# Helix Replacements Against a PIN-Family Toxin: Questions and Answers

What does this site ask of a binder? It sets greasy side chains, several of them aromatic, beside positively charged arginines. A binder therefore has to cover oily surface and also answer charge, without putting either kind of chemistry in the wrong place.

The target is a toxin component of a toxin-antitoxin system, a PIN-family protein from Verrucomicrobiota; the sequence shown may be one domain of it. The binder is a 63-residue miniprotein. Every structure and every outcome here is computed, reflecting predicted interface quality, and no experiment stands behind any of it.

Target sequence: MIPVVVDCNVVMAACGWRSEPYFCLVAMARRQVRAFITERIEEECRRVARRMEADRIFTRSPWPMLNWYLAACDRVQASPVGKRRSRDASDDEYLACALAAKADLVVSRDPDLLALEKPFGISIVTPRQLLSRLSFDG

Starting binder sequence: MFREELYELMEKFAEINEDNAFDIFDEGYELADKYYPKMDEEDKEEFDEFQDAVGRVMVKFMK

A model of the two together, with the target as the first chain:
Amino acid sequence: MIPVVVDCNVVMAACGWRSEPYFCLVAMARRQVRAFITERIEEECRRVARRMEADRIFTRSPWPMLNWYLAACDRVQASPVGKRRSRDASDDEYLACALAAKADLVVSRDPDLLALEKPFGISIVTPRQLLSRLSFDG
Amino acid sequence: MFREELYELMEKFAEINEDNAFDIFDEGYELADKYYPKMDEEDKEEFDEFQDAVGRVMVKFMK
Repeated sequence: MIPVVVDCNVVMAACGWRSEPYFCLVAMARRQVRAFITERIEEECRRVARRMEADRIFTRSPWPMLNWYLAACDRVQASPVGKRRSRDASDDEYLACALAAKADLVVSRDPDLLALEKPFGISIVTPRQLLSRLSFDG
Repeated sequence: MFREELYELMEKFAEINEDNAFDIFDEGYELADKYYPKMDEEDKEEFDEFQDAVGRVMVKFMK
């Protein structure tokens, strides 16, 4: 199983639509990946889901998928990554989570994260790139 | 019809196991893709409760 950290916006896309983000979570259910979170990431996921639901972005309830995903994740305690930080505090939390979990991959579509060149030795990949790694060899 | 397909899926849920749990969950979303915009509020609640129940069992098999 490949240890990964999944960006909140990828999780939201997975909750609302059966697209590439959704199939990343399929890979988790099929035990191809092992997703890790921190308490702060979980809190952010719930907050964003409530906001998107209030804004009527979802066409169906996000909660069955989100509840499953959050319950299935392995939890870690993450330390701050020090001075080398993204301009977005939640981006730093994904890197801290990956370091604590010894995960080599963060799954994201955020251009600011994707523009980083292997921060701390961690690869930032899109949902499509993750699926390509899993499907073509496996 | 939505109710017939939902009841068929509920029959599969009665025999849920480690090997089919996610397939049942995924089939629920295929059903939602077809019918969810057409459901009234009571049907949406029933479907959401069912889908959440599948997810809870699925987690038990993953842990």

Where does the starting binder touch? Its helix 2 sets F22 and F25 against the target's V26, A29 and M65, while D26, E30 and D33 form salt bridges with the target's arginines R18 and R60. Its helix 3 lays M58, V59 and M62 around the target's W68. Each step below is compared with the best design so far.

## E30I, F61Y and K63Y

What if three replacements arrive together? In the binder, E30 on helix 2 forms a salt bridge with the target's R18, F61 on helix 3 makes a backbone H-bond to the target's R31, and K63, in the end loop, H-bonds to the backbone of the target's A71 and rests on A72.

Result: The trio ranks worse, so all three original residues stay. Y63 keeps the H-bond to A71's backbone, but Y61 only grazes R31, and I30 lies against R18 without a charge to offer. The lost salt bridge probably hurts, though the step cannot separate the three.

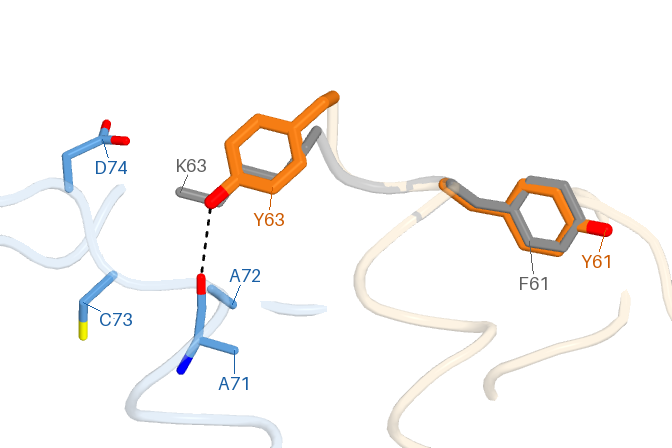
K63Y and F61Y near the target's A71, A72, C73 and D74, with old side chains gray, new ones orange and target residues blue. The close-ups each come from a single predicted structure, whose polar contacts are dashed; the text follows the consensus of the predictions, so the two can differ.

## V59F

Can a larger, aromatic side chain serve at V59? This helix 3 residue of the binder sits against the target's W68 and A71.

Result: V59F ranks far worse, and V59 stays. The model finds no placement for F59 that it can trust, so there are no new contacts to read. The likeliest reason is size: phenylalanine is much bulkier than valine.

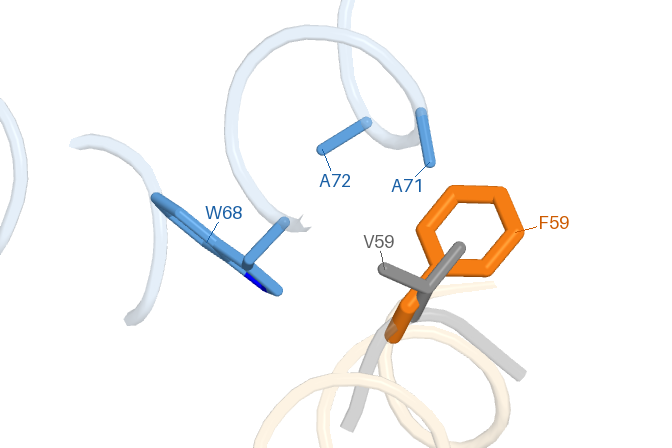
V59F beside the target's W68, A71 and A72.

## K63M

Does K63 need its charged, H-bonding end? The binder's lysine H-bonds to the backbone of the target's A71 and rests on A72; methionine is similarly long but uncharged.

Result: The replacement is predicted to bind worse, and K63 is kept. M63 holds no lasting contact with the target. Methionine cannot donate the H-bond that lysine can, which probably accounts for the loss.

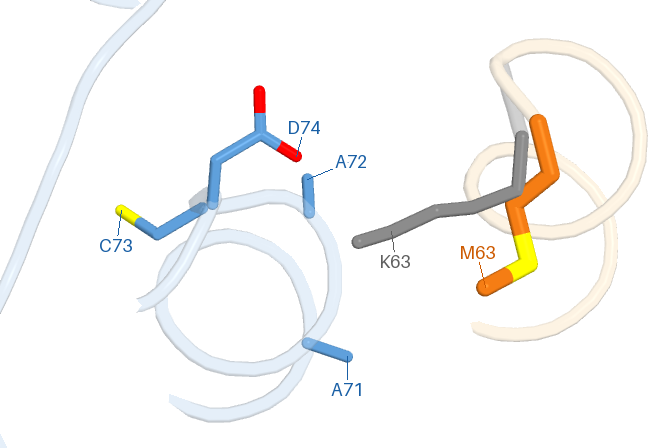
K63M near the target's A71, A72, C73 and D74.

## K63Y

What does K63Y do by itself? The lysine being replaced has the same contacts as before, with the target's A71 and A72, and tyrosine brings both a ring and a hydroxyl.

Result: On its own, K63Y ranks far worse; the lysine remains. Y63 merely brushes the target's A71, A72 and C73, and the H-bond is gone. Tyrosine can form H-bonds, so the loss probably reflects a poorer fit of its bulky ring here.

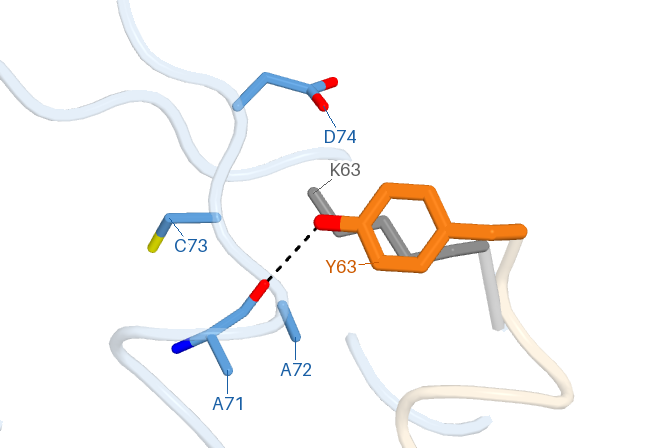
K63Y near the target's A71, A72, C73 and D74.

## Q51R

Would a positive charge help at Q51? This neutral helix 3 residue of the binder rests on the target's P64.

Result: Q51R is predicted to bind far worse, so Q51 stays. R51 still lies on P64 but comes close to the target's R60, another positive charge. Repulsion between the two is the probable reason, even though the binder's Y29 gains H-bonds to the backbone of the target's A14, C15 and W17.

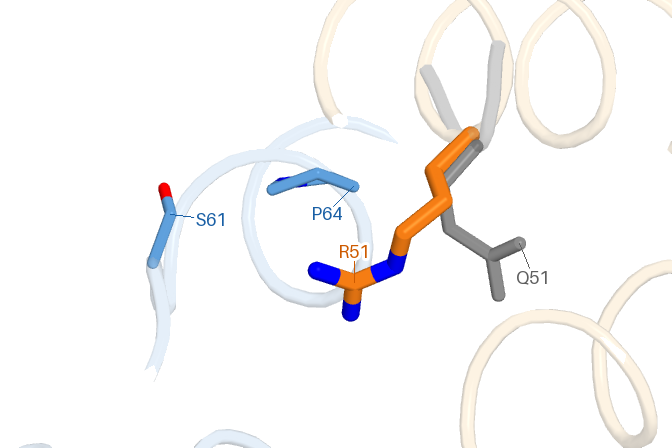
Q51R near the target's S61 and P64.

## F25L, D26S and D33Y

How much of helix 2 can change at once? In the binder, F25 packs against the target's M65, D26 pairs with R18 and H-bonds to Y22, and D33 forms salt bridges with R18 and R60.

Result: The combination ranks far worse, and none of it is carried forward. None of the three new side chains gets a trustworthy placement. Two acids facing arginines disappear together, which plausibly weakens the site, but the share of each replacement is unknown.

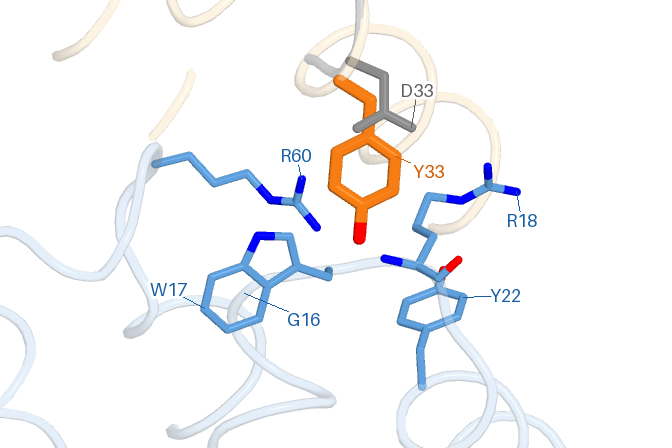
D33Y, with the variant laid onto the earlier design's pose, near the target's G16, W17, R18, Y22 and R60.

## Y36F, P37Q and D52N

What if the end of helix 2 and one acid on helix 3 change together? The binder's Y36 rests on the target's T59 and R60, P37 has no lasting target contact, and D52 H-bonds to the target's N67.

Result: This set ranks better, and the best design so far now carries F36, Q37 and N52. F36 still covers T59, Q37 touches nothing steadily, and N52 only skims P64. Elsewhere the binder's F22 reaches M65 and W68 and F25 reaches P64, while E30 loses its salt bridge with R18. The added greasy contact may explain the gain, but no single replacement can claim it.

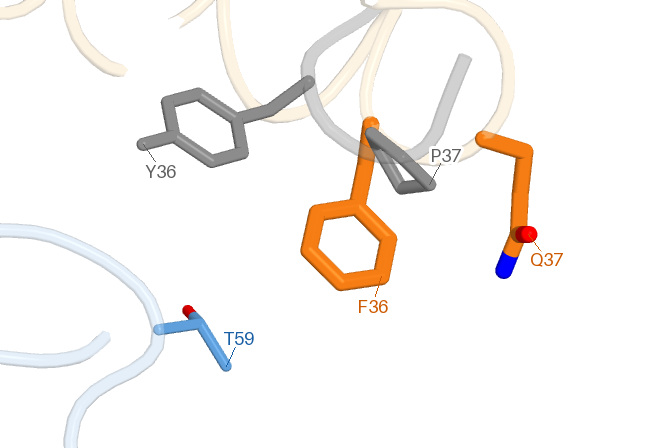
Y36F and P37Q near the target's T59, with the old binder laid onto the new pose.

## F22M

Does F22 have to be aromatic? On the binder's helix 2, it now covers the target's V26, A29, M65 and W68.

Result: F22M ranks about the same, so F22 is retained. M22 keeps V26 and A29 but gives up M65 and W68, while the binder's F25 picks up W68 and Y29 returns to M65. Methionine is also greasy, which probably lets it stand in for the ring.

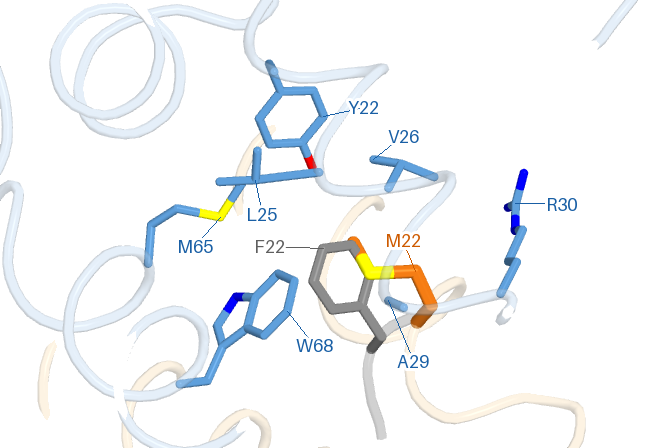
F22M among the target's Y22, L25, V26, A29, R30, M65 and W68.

## F36P

Can proline take over from F36? This residue, near the end of the binder's helix 2, lies against the target's T59.

Result: F36P is predicted to bind far worse, and F36 stays. P36 has no lasting target contact, and the binder's F22 withdraws from M65 and W68. Proline lacks the broad aromatic face of phenylalanine, a likely part of the cost.

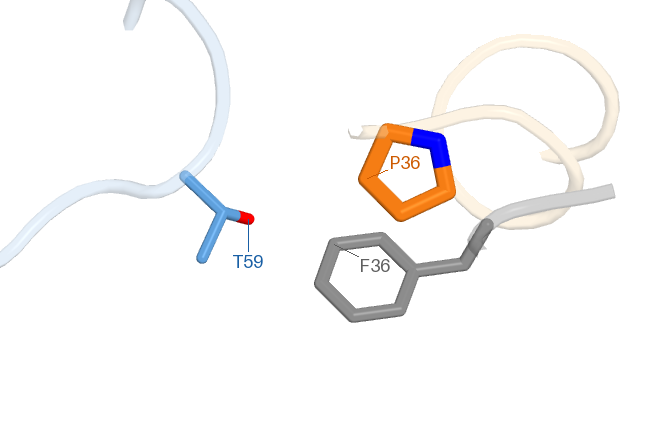
F36P near the target's T59.

## F36A

And if F36 is simply trimmed to alanine? The binder's phenylalanine still rests on the target's T59; alanine keeps only a small methyl group.

Result: The trimmed version ranks worse, so F36 is kept again. A36 no longer reaches the target. The binder's Y29 regains M65 and Q51 regains P64, yet these do not make up the difference. Lost aromatic surface is the simplest explanation.

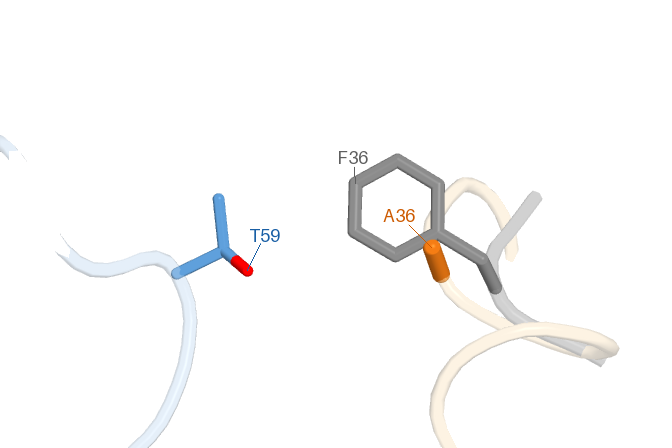
F36A near the target's T59.

## M58Q

Can a polar side chain work at M58? This helix 3 residue of the binder lies against the target's W68.

Result: M58Q ranks far worse; M58 remains. Q58 still sits on W68, and the binder's E18 even gains a salt bridge with the target's R31. Contact alone is evidently not enough: a polar amide is probably a poor match for this greasy setting.

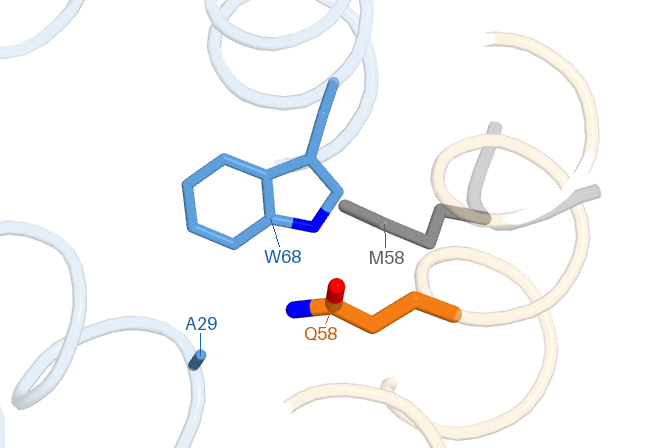
M58Q near the target's A29 and W68.

## F47L

What does F47 contribute? On the binder's helix 3, it just grazes the target's R60. Leucine is greasy too, but smaller and not aromatic.

Result: F47L is predicted to bind better, and L47 joins the best design so far. L47 itself has no steady target contact. The binder's Y29 gains H-bonds to the backbone of the target's S61 and M65 but no longer rests on R18 or Y22. These mixed contacts do not clearly explain the gain.

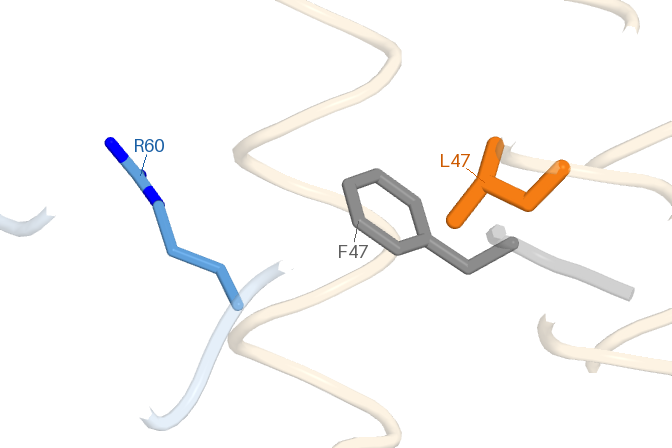
F47L near the target's R60.

## N52F

Should N52 give way to a large ring? On the binder's helix 3, it rests on the target's P64 and H-bonds to N67.

Result: N52F ranks worse, so N52 stays. F52 covers more surface, touching the target's W63, P64 and N67, but phenylalanine's side chain cannot H-bond to N67 as asparagine's does. That lost polar match is a plausible reason.

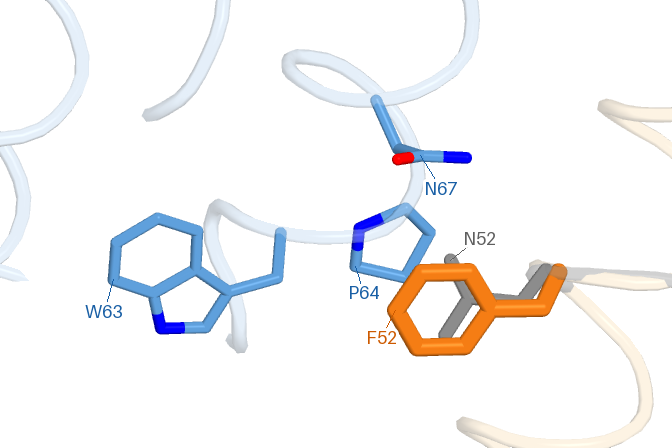
N52F near the target's W63, P64 and N67.

## M62F

Can M62 become aromatic? This binder residue, at the end of helix 3, packs against the target's M28, A29, W68 and A72, and its backbone H-bonds to R31.

Result: The replacement ranks far worse, and M62 is retained. F62 keeps A29, W68 and A72 but loses M28 and the backbone H-bond to R31. The stiffer ring probably fits this pocket less well than flexible methionine.

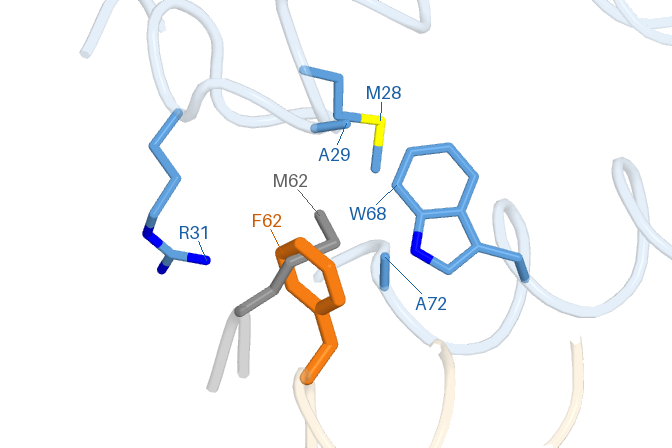
M62F among the target's M28, A29, R31, W68 and A72.

## D33G

What if D33 loses its side chain altogether? On the binder's helix 2, it forms a salt bridge with the target's R60.

Result: D33G is predicted to bind better, and G33 is carried forward. G33 barely meets the target's T59 and R60, but the binder's Y29 now H-bonds to the backbone of A14 and W17 and rests on W17. Those contacts may repay the lost salt bridge, though this remains an inference.

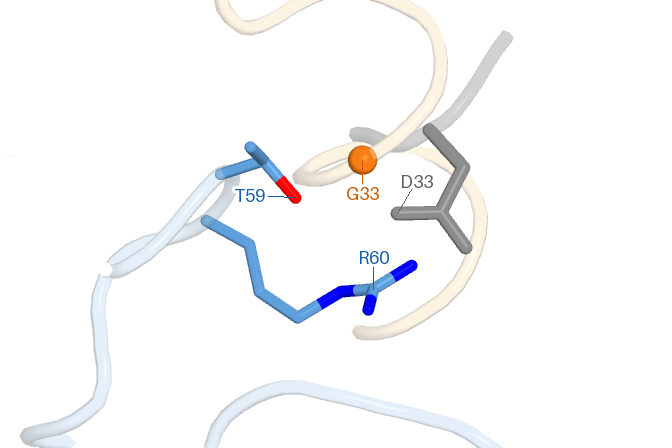
D33G near the target's T59 and R60.

## D26E, G33D and F36Y

What happens if D26 is lengthened while two earlier residues return? In the binder, D26 pairs with the target's R18 and H-bonds to Y22, G33 grazes T59 and R60, and F36 lies on T59 and R60.

Result: Together these rank worse, so D26, G33 and F36 stay. E26 keeps both polar contacts and also rests on Y22, and D33 recovers its salt bridge with R60. Y36 holds only T59, and Y29 gives up A14 and W17. Losing Y29's contacts may matter most, but the replacements are not separated.

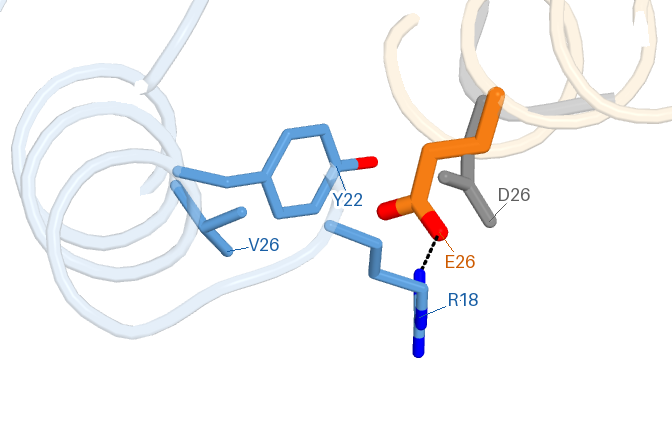
D26E near the target's R18, Y22 and V26.

## F36P with G33 and L47 in place

Does proline fare differently at F36 in the updated binder? Here the phenylalanine rests on the target's T59 and R60.

Result: F36P ranks worse, and F36 stays. P36 only skims T59. The binder's E18 gains a salt bridge with R31, but M62 loses its backbone H-bond to that same arginine. As before, the missing aromatic surface is the likely reason.

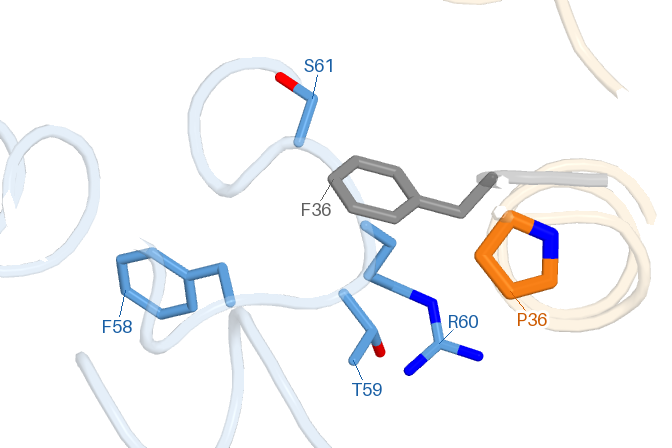
F36P near the target's F58, T59, R60 and S61.

## F22L

Can F22 be a leucine? The binder's phenylalanine now covers the target's V26 and A29.

Result: F22L ranks about the same, and F22 is kept. L22 rests on A29 and R30 instead, while the binder's F25 and V59 both reach W68. Leucine is greasy as well, which probably explains the even outcome.

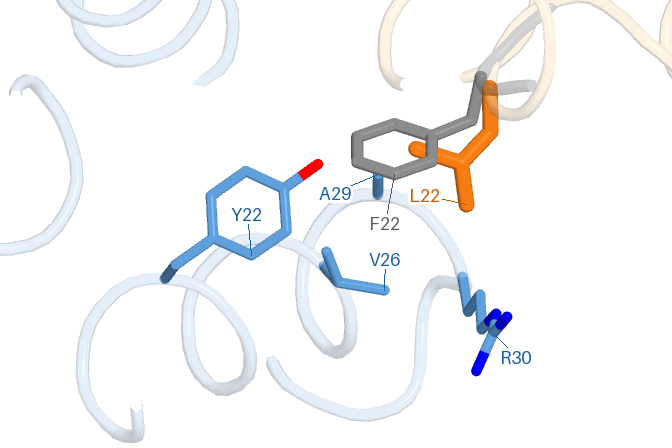
F22L near the target's Y22, V26, A29 and R30.

## G55Q

Is there room for a side chain at G55? This helix 3 glycine of the binder just brushes the target's W68.

Result: G55Q is predicted to bind far worse, so G55 stays. The model gives Q55 no dependable placement. Glutamine is far larger than glycine, and crowding is the probable cause.

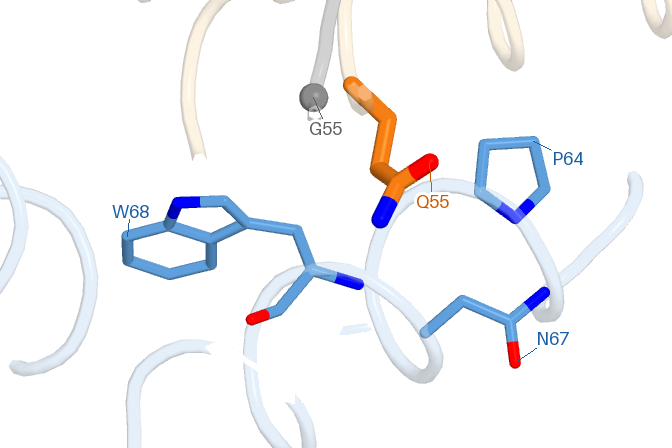
G55Q near the target's P64, N67 and W68.

## Which design is best overall?

The best design carries D33G, Y36F, P37Q, F47L and D52N, and it ranks far better than the start. Its interface is modelled with confidence.

Final binder sequence: MFREELYELMEKFAEINEDNAFDIFDEGYELAGKYFQKMDEEDKEELDEFQNAVGRVMVKFMK

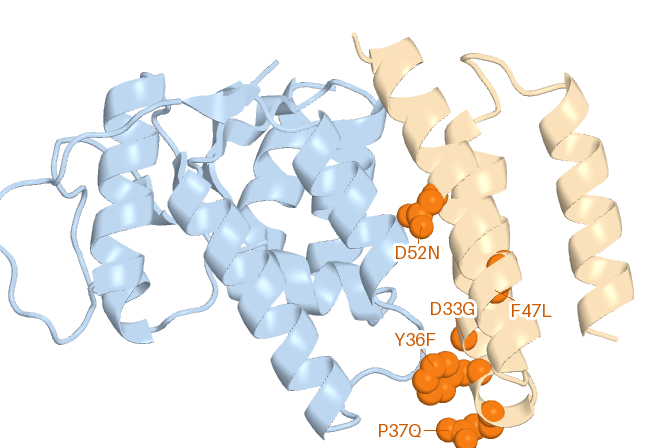
The whole final complex, target pale blue and binder pale orange, with the side chains that differ from the start as orange spheres.

## What does this target want from a binder?

Around the target's W68, the predictions favor a snug, greasy helix 3: M58, V59 and M62 in the binder. Polar glutamine at 58 and phenylalanine at 59 or 62 all rank far worse, so both polarity and shape count. G55 should stay small, since the larger residue tried there fails badly.

On helix 2, position 22 needs a greasy side chain but not a particular one, as phenylalanine, methionine and leucine rank about equally. Position 36 favors an aromatic: alanine and proline both lose, while the choice between phenylalanine and tyrosine is tested only alongside other replacements.

Near the target's arginines, D26 and E30 supply fitting negative charge, though changes to them come only in groups. More acid is not always better, because D33G ranks better despite losing a salt bridge. A positive charge at position 51, close to the target's R60, is best avoided.

At the edges, K63 is favored over methionine and tyrosine, and N52, which H-bonds to the target's N67, over phenylalanine. Finally, F47L shows that a residue with hardly any target contact can still shift the predicted ranking, for reasons the contacts leave open.